# A nanobody against a Micromonospora MarR regulator

The starting design was a 118-residue nanobody (VHH), and modelling found no reliable way to seat it on its target, a MarR family winged helix-turn-helix transcriptional regulator from Micromonospora. All structures and binding effects described here came from calculation rather than experiment.

Target sequence: MPETPTAAETFAGLVRVVHLISLAGAQELRTHGLTPAQYQVLVLLHRRPRATQRELTDALGVTKGNVSQLLSRLAEARLLDRTPEGAANRIGLTDRGRQLIRELIPAHQEFLTRSFSALNDEELGTLARLVAKLESRL

Starting nanobody: QVQLVESGGGLVQAGGSLRLSCAASRSILRYYDIGWYRQAPGKQRELVADIMPGFKPFYADSVKGRFTIARDNAKNTAYLQMNSLKPEDTAVYYCNAQRRGNPGYDLWGQGTQVTVSS

Computed backbone of the complex, before any changes:
Amino acid sequence: MPETPTAAETFAGLVRVVHLISLAGAQELRTHGLTPAQYQVLVLLHRRPRATQRELTDALGVTKGNVSQLLSRLAEARLLDRTPEGAANRIGLTDRGRQLIRELIPAHQEFLTRSFSALNDEELGTLARLVAKLESRL
Amino acid sequence: QVQLVESGGGLVQAGGSLRLSCAASRSILRYYDIGWYRQAPGKQRELVADIMPGFKPFYADSVKGRFTIARDNAKNTAYLQMNSLKPEDTAVYYCNAQRRGNPGYDLWGQGTQVTVSS
Repeated sequence: MPETPTAAETFAGLVRVVHLISLAGAQELRTHGLTPAQYQVLVLLHRRPRATQRELTDALGVTKGNVSQLLSRLAEARLLDRTPEGAANRIGLTDRGRQLIRELIPAHQEFLTRSFSALNDEELGTLARLVAKLESRL
Repeated sequence: QVQLVESGGGLVQAGGSLRLSCAASRSILRYYDIGWYRQAPGKQRELVADIMPGFKPFYADSVKGRFTIARDNAKNTAYLQMNSLKPEDTAVYYCNAQRRGNPGYDLWGQGTQVTVSS
């Protein structure tokens, strides 16, 4: 008979599931030529269409050097460009970048839907409620 | 149908503070990208601040250090605390909520006027 799991066993399971989904998600993004960090920049620019590098750095919570490299690689791929505005550059998606991210956001959400497909709607709802319950006490 | 209602705008002296609220008609804001936009007369609407799940809060450079965005999931309400207000902050402020993956289904409030006198 299966024993009732401990909190530690449950936590280890959660860590494994998050890790496996994250690894598969990075692989899914790579089929579109992107790293997870590059995808995050495109998602931010989709909502924040004239951001400065400082604004992106603050939102991502990473070093200024890391953001500069991400922006340079995305500019080389012609997914974003920089436009001077006073002392700062405004960063925006190109037409190509906008078209790509409009397709990628739903595709990545569909990937997440498939990742939870072992759960029916009731089970997913229960999991979401339990996660929220834990979150409220932390 | 989910509705967003802003409140908390008004007339305030330069250097003053206001707190804007954005209440949703259903318990949904935990899962949405939530933003505050503003539009001054004759200008385009601009993003002021947002909270997106998985990212730190965003603030436009013009308001960073003065404005704070927050979400209270228990009250299903988002807030924009605006301190050290300047006349150039005068605008209609709009709350926006968008569920990622459904880009055509943005929710917008009606807007609330903020006027900062010198």

Residues are numbered sequentially along each chain, not by an antibody scheme. Each trial put one mutation into the running best and was compared with it.

## CDR2 from position 55 to 59

Trial 1 put methionine in place of Phe55 and was predicted to be harmful. The aromatic ring became a flexible chain, but neither version had a dependable pose from which to read a cause.

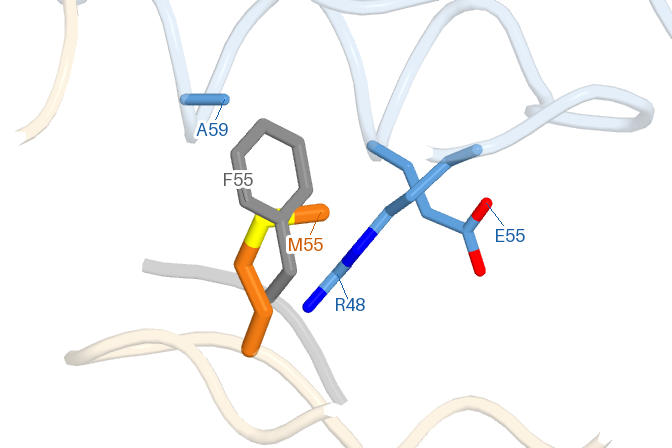
Methionine in place of Phe55 near target Arg48, Glu55 and Ala59, with the old binder laid onto the new pose (old side chain gray, new orange, target blue). Throughout, dashed lines are the polar contacts of just the one model drawn; the text counts only contacts that most of the models share.

In trial 2, threonine in place of Phe58 reduced predicted binding. This side chain was smaller and more polar, and the nanobody's placement remained too uncertain to explain the loss.

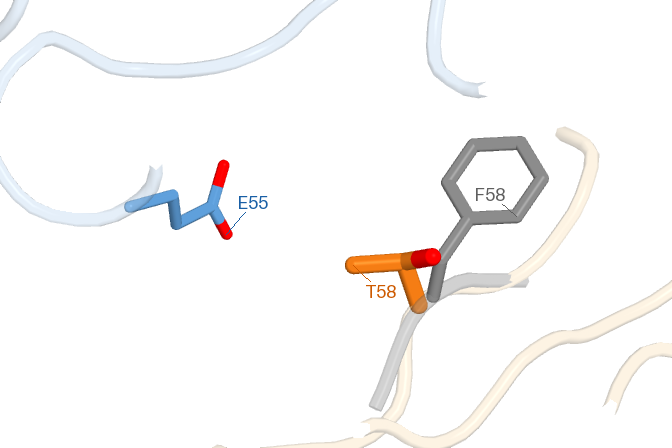
Threonine in place of Phe58 near target Glu55, with the old binder laid onto the new pose.

Tryptophan in place of Phe55, trial 3, was predicted to be harmful. The larger ring also left the pose unresolved, so the starting design remained the running best.

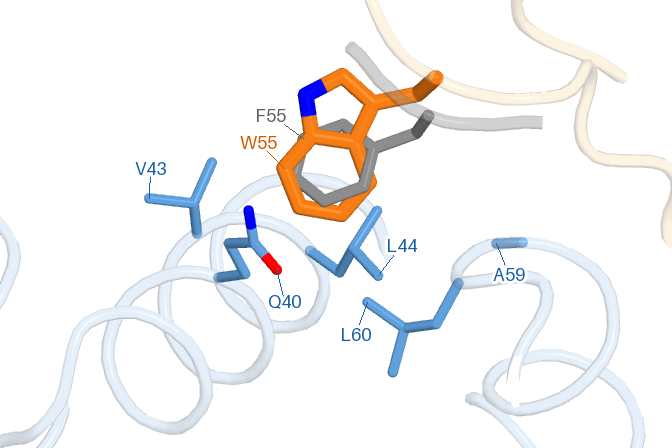
Tryptophan in place of Phe55, with target Gln40, Val43, Leu44, Ala59 and Leu60.

With asparagine in place of Lys56, trial 4 improved predicted binding and became the running best. A credible pose now emerged. Asn56 hydrogen-bonded to the backbone of target Asp58 and rested against target Ala59, with which it also shared a backbone-to-backbone hydrogen bond. A short, neutral amide probably suited this exposed stretch of helix backbone better than a long, charged lysine.

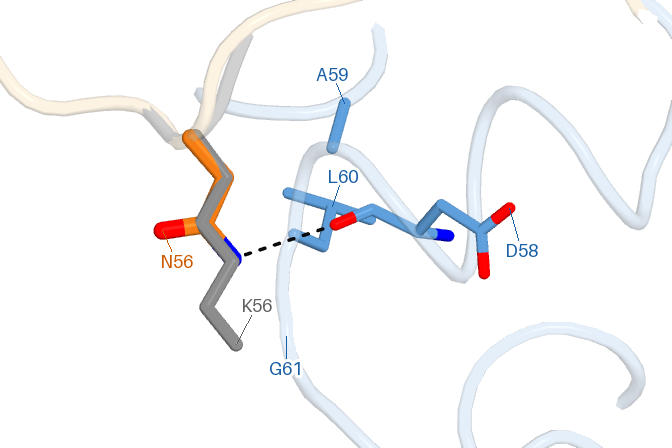
Asparagine in place of Lys56, with target Asp58, Ala59, Leu60 and Gly61.

Trial 5, isoleucine in place of Phe58, was predicted to be helpful and was carried forward. The ring had lain against target Arg48 and Glu55, and isoleucine kept both while adding Ala59, suggesting a closer fit. Elsewhere, binder Arg100 gained packing on target Ile105, and an unfavorable approach between binder Asp61 and target Glu55 disappeared. These changes may have outweighed the loss of a salt bridge from binder Arg30 to target Glu135.

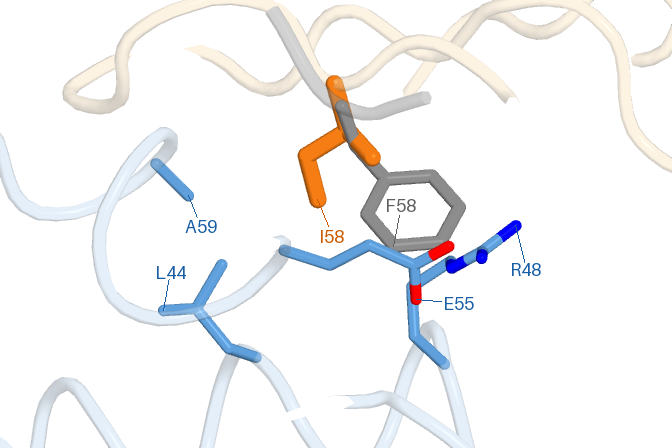
Isoleucine in place of Phe58, with target Leu44, Arg48, Glu55 and Ala59.

Predicted binding was reduced in trial 6 by tryptophan in place of Tyr59. Tyrosine had only grazed target Glu55, and tryptophan made no lasting contact. Binder Arg100 also came away from target Val43 and Ile105, so the cost may have arisen indirectly, through how the nanobody sat.

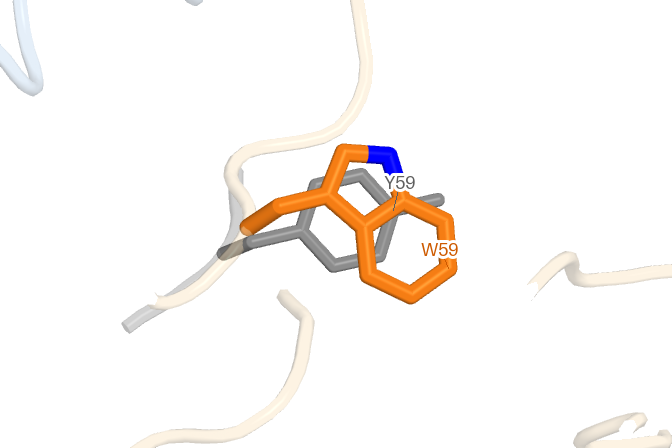
Tryptophan in place of Tyr59, with no target residue close enough to draw.

## CDR3 at positions 104 and 100

Aspartate in place of Gly104 improved predicted binding in trial 7 and joined the running best. Glycine had made no persistent contact, while aspartate just brushed target Arg102. Attraction between opposite charges or a less flexible loop could have helped, but so faint a contact did not establish the cause.

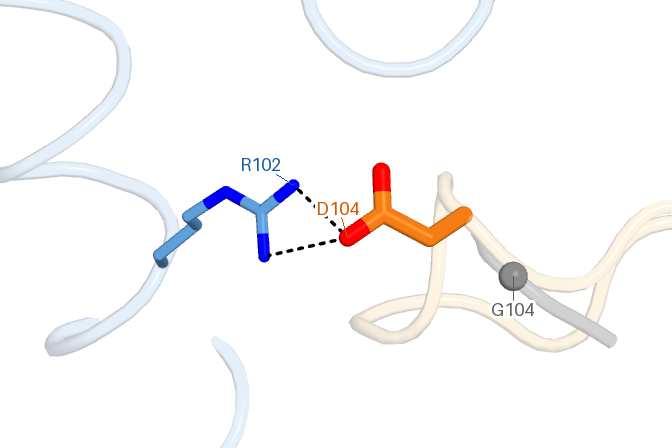
Aspartate in place of Gly104, with target Arg102.

Trial 8 introduced phenylalanine in place of Arg100 and was predicted to be very harmful. Arginine had packed against target Val43 and Ile105, whereas the ring only skimmed Ile105 and Gln109. Arginine's long, flexible stem can serve as a nonpolar surface, and it apparently reached this patch in a way the rigid ring could not.

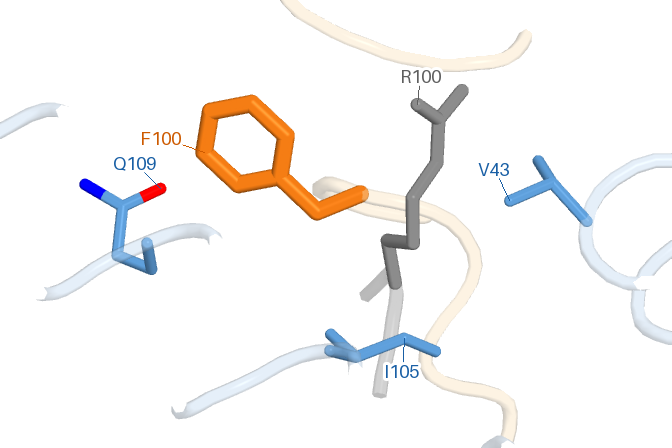
Phenylalanine in place of Arg100, with target Val43, Ile105 and Gln109.

## CDR2 along the target helices

Serine in place of Asp50, in trial 9, sharply reduced predicted binding. Aspartate had formed a salt bridge with target Arg47; serine instead touched and hydrogen-bonded to Arg48, and the pose shifted. Binder Asp33 picked up a salt bridge to Arg47, but binder Asn96 lost its hydrogen bond to that residue, and binder Phe55 left target Val43. The negative charge at position 50 seemed to hold the nanobody in register against the arginine pair.

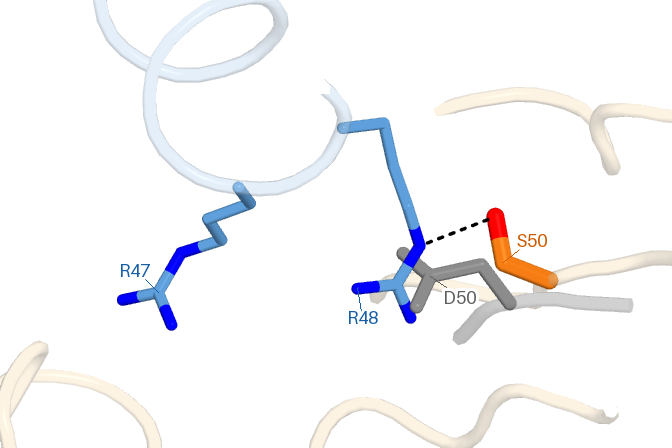
Serine in place of Asp50, with target Arg47 and Arg48.

Trial 10 returned to tryptophan in place of Phe55, now in a design with a defined pose, and predicted binding was greatly reduced. Phenylalanine had nestled among target Gln40, Val43, Leu44, Ala59 and Leu60. Tryptophan kept all but Val43, perhaps because it was too bulky to seat the same way. New links elsewhere did not compensate: a salt bridge from binder Arg30 to target Glu135, and hydrogen bonds from binder Tyr59 and Gln98 to target Arg54 and Arg47, respectively.

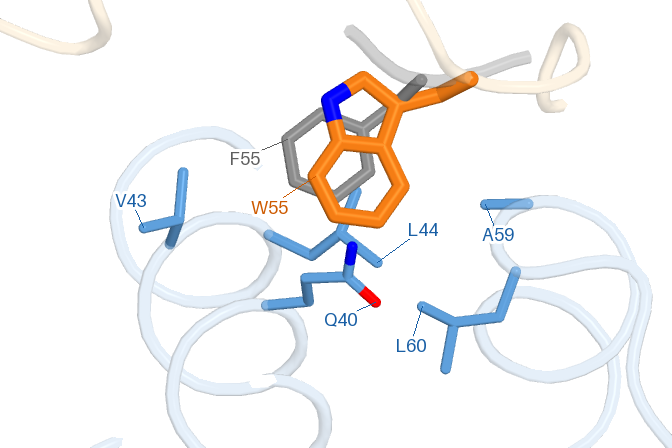
Tryptophan in place of Phe55, with target Gln40, Val43, Leu44, Ala59 and Leu60.

Leucine in place of Ile58 was predicted to be harmful in trial 11. In the running best, isoleucine lay against target Glu55 and Ala59. Leucine touched Arg48 and Glu55 but missed Ala59, as phenylalanine had. Because the two isomers differ only in branching, shape was the likely cause. Threonine's earlier result suggested that branching near the backbone was not enough without nonpolar bulk.

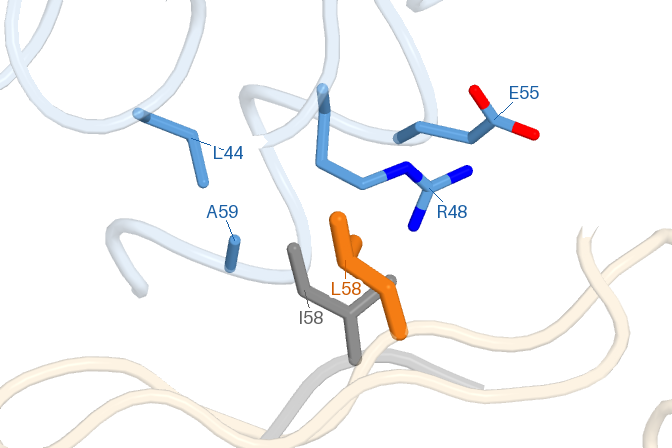
Leucine in place of Ile58, with target Leu44, Arg48, Glu55 and Ala59.

## CDR3 beside target His46

Trial 12 placed threonine in place of Pro103, and predicted binding was essentially unchanged. Both residues leaned on target His46, so this contact did not appear to require proline's ring. The running best kept proline.

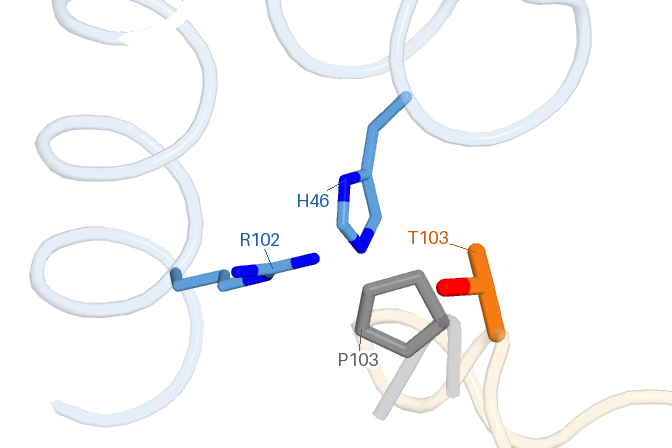
Threonine in place of Pro103, with target His46 and Arg102.

## CDR2 around the nonpolar patch

In trial 13, asparagine in place of Phe55 was predicted to be severely harmful. Phenylalanine's packing against target Gln40, Val43, Leu44, Ala59 and Leu60 gave way to a model with no reliable pose. A small polar amide probably could not cover this largely nonpolar surface. Together with the methionine and tryptophan results, this pointed to a need for both hydrophobicity and a particular shape.

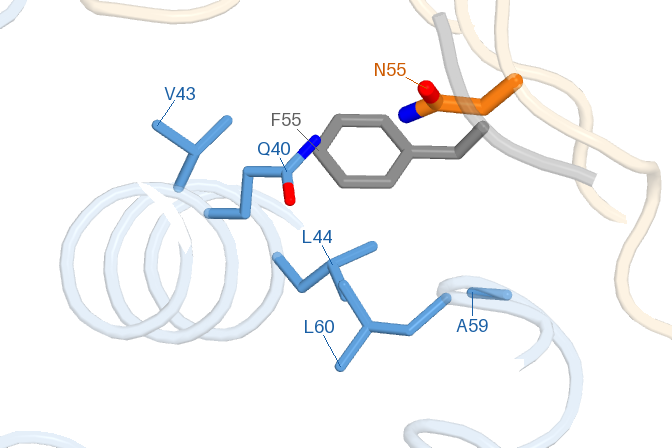
Asparagine in place of Phe55, laid onto the earlier design's pose, with target Gln40, Val43, Leu44, Ala59 and Leu60.

Predicted binding improved in trial 14 with isoleucine in place of Pro53, giving a new running best. Neither residue made steady contact with the target. However, binder Arg30 gained packing on target Ala132 and a salt bridge to Glu135, and binder Tyr59 gained a backbone hydrogen bond to target Arg54. Removing proline's constraint may have let the loop and its neighbors settle differently.

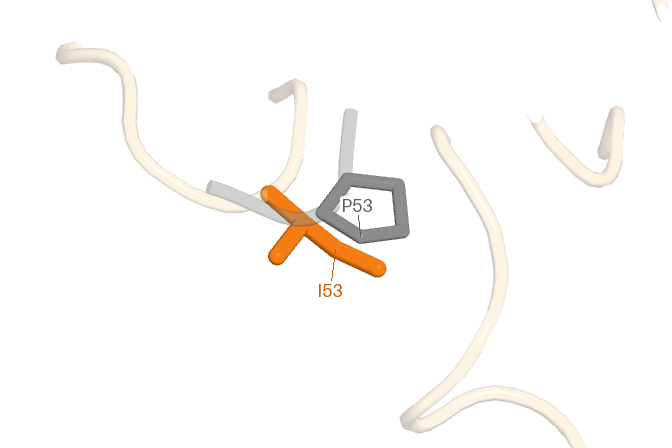
Isoleucine in place of Pro53, with no target residue near enough to draw.

Phenylalanine in place of Met52, trial 15, reduced predicted binding by a large margin. Methionine had fitted against target Val43, Leu44 and Arg47, but the ring lay on Arg47 and Arg48, away from the nonpolar pair. Binder Asp33 and Gln98 gained contacts with Arg47, while binder Asp50 stopped packing on it, and framework Tyr37 and Leu47 lost their contacts with Arg48. The rigid ring probably disrupted an arrangement that flexible methionine accommodated.

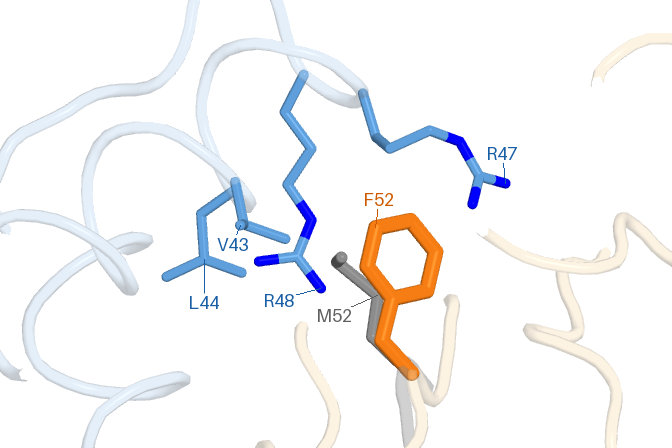
Phenylalanine in place of Met52, with target Val43, Leu44, Arg47 and Arg48.

## The whole interface

The best design overall came from trial 14 and carried Ile53, Asn56, Ile58 and Asp104. Its predicted binding was far better than that of the start, and its interface was modelled with confidence.

Final nanobody: QVQLVESGGGLVQAGGSLRLSCAASRSILRYYDIGWYRQAPGKQRELVADIMIGFNPIYADSVKGRFTIARDNAKNTAYLQMNSLKPEDTAVYYCNAQRRGNPDYDLWGQGTQVTVSS

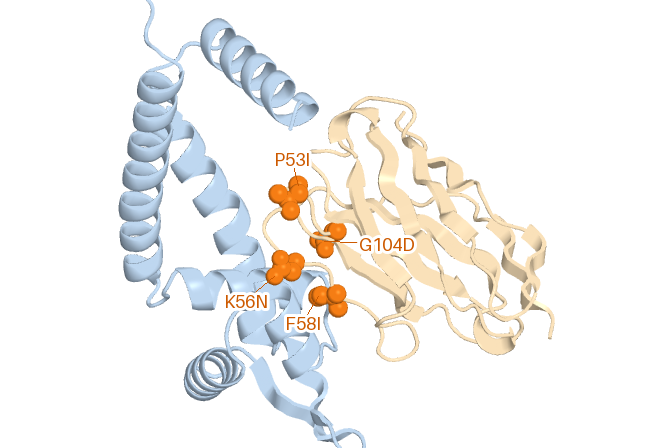
The final complex, with the target pale blue, the binder pale orange and side chains that differ from the start as orange spheres.

The predictions favored a closely fitted nonpolar center: binder Phe55 among target Gln40, Val43, Leu44, Ala59 and Leu60, flexible Met52 against Val43 and Leu44, and the long side chain of Arg100 across Val43 and Ile105. Beside it, they favored an acid at binder position 50, which in the final model formed salt bridges with target Arg47 and Arg48. Binder Asn96 and Gln98 also hydrogen-bonded to Arg47, and Tyr37 to Arg48.

Around target Ala59, the preferred residues were a short amide at binder position 56 and isoleucine at 58. Isoleucine at 53, tyrosine at 59 and aspartate at 104 were favored despite little direct side-chain contact, while position 103 tolerated threonine. Outer salt bridges joined binder Arg30, Asp61 and Lys64 to target Glu135, Arg54 and Asp58, respectively, although these binder positions were never varied.

The predictions argued against removing the charge at binder position 50, putting phenylalanine at 52 or 100, and making position 55 larger, more flexible or polar. Above all, they favored preserving contact with target Val43, since extra polar contacts elsewhere did not rescue the variants that lost it.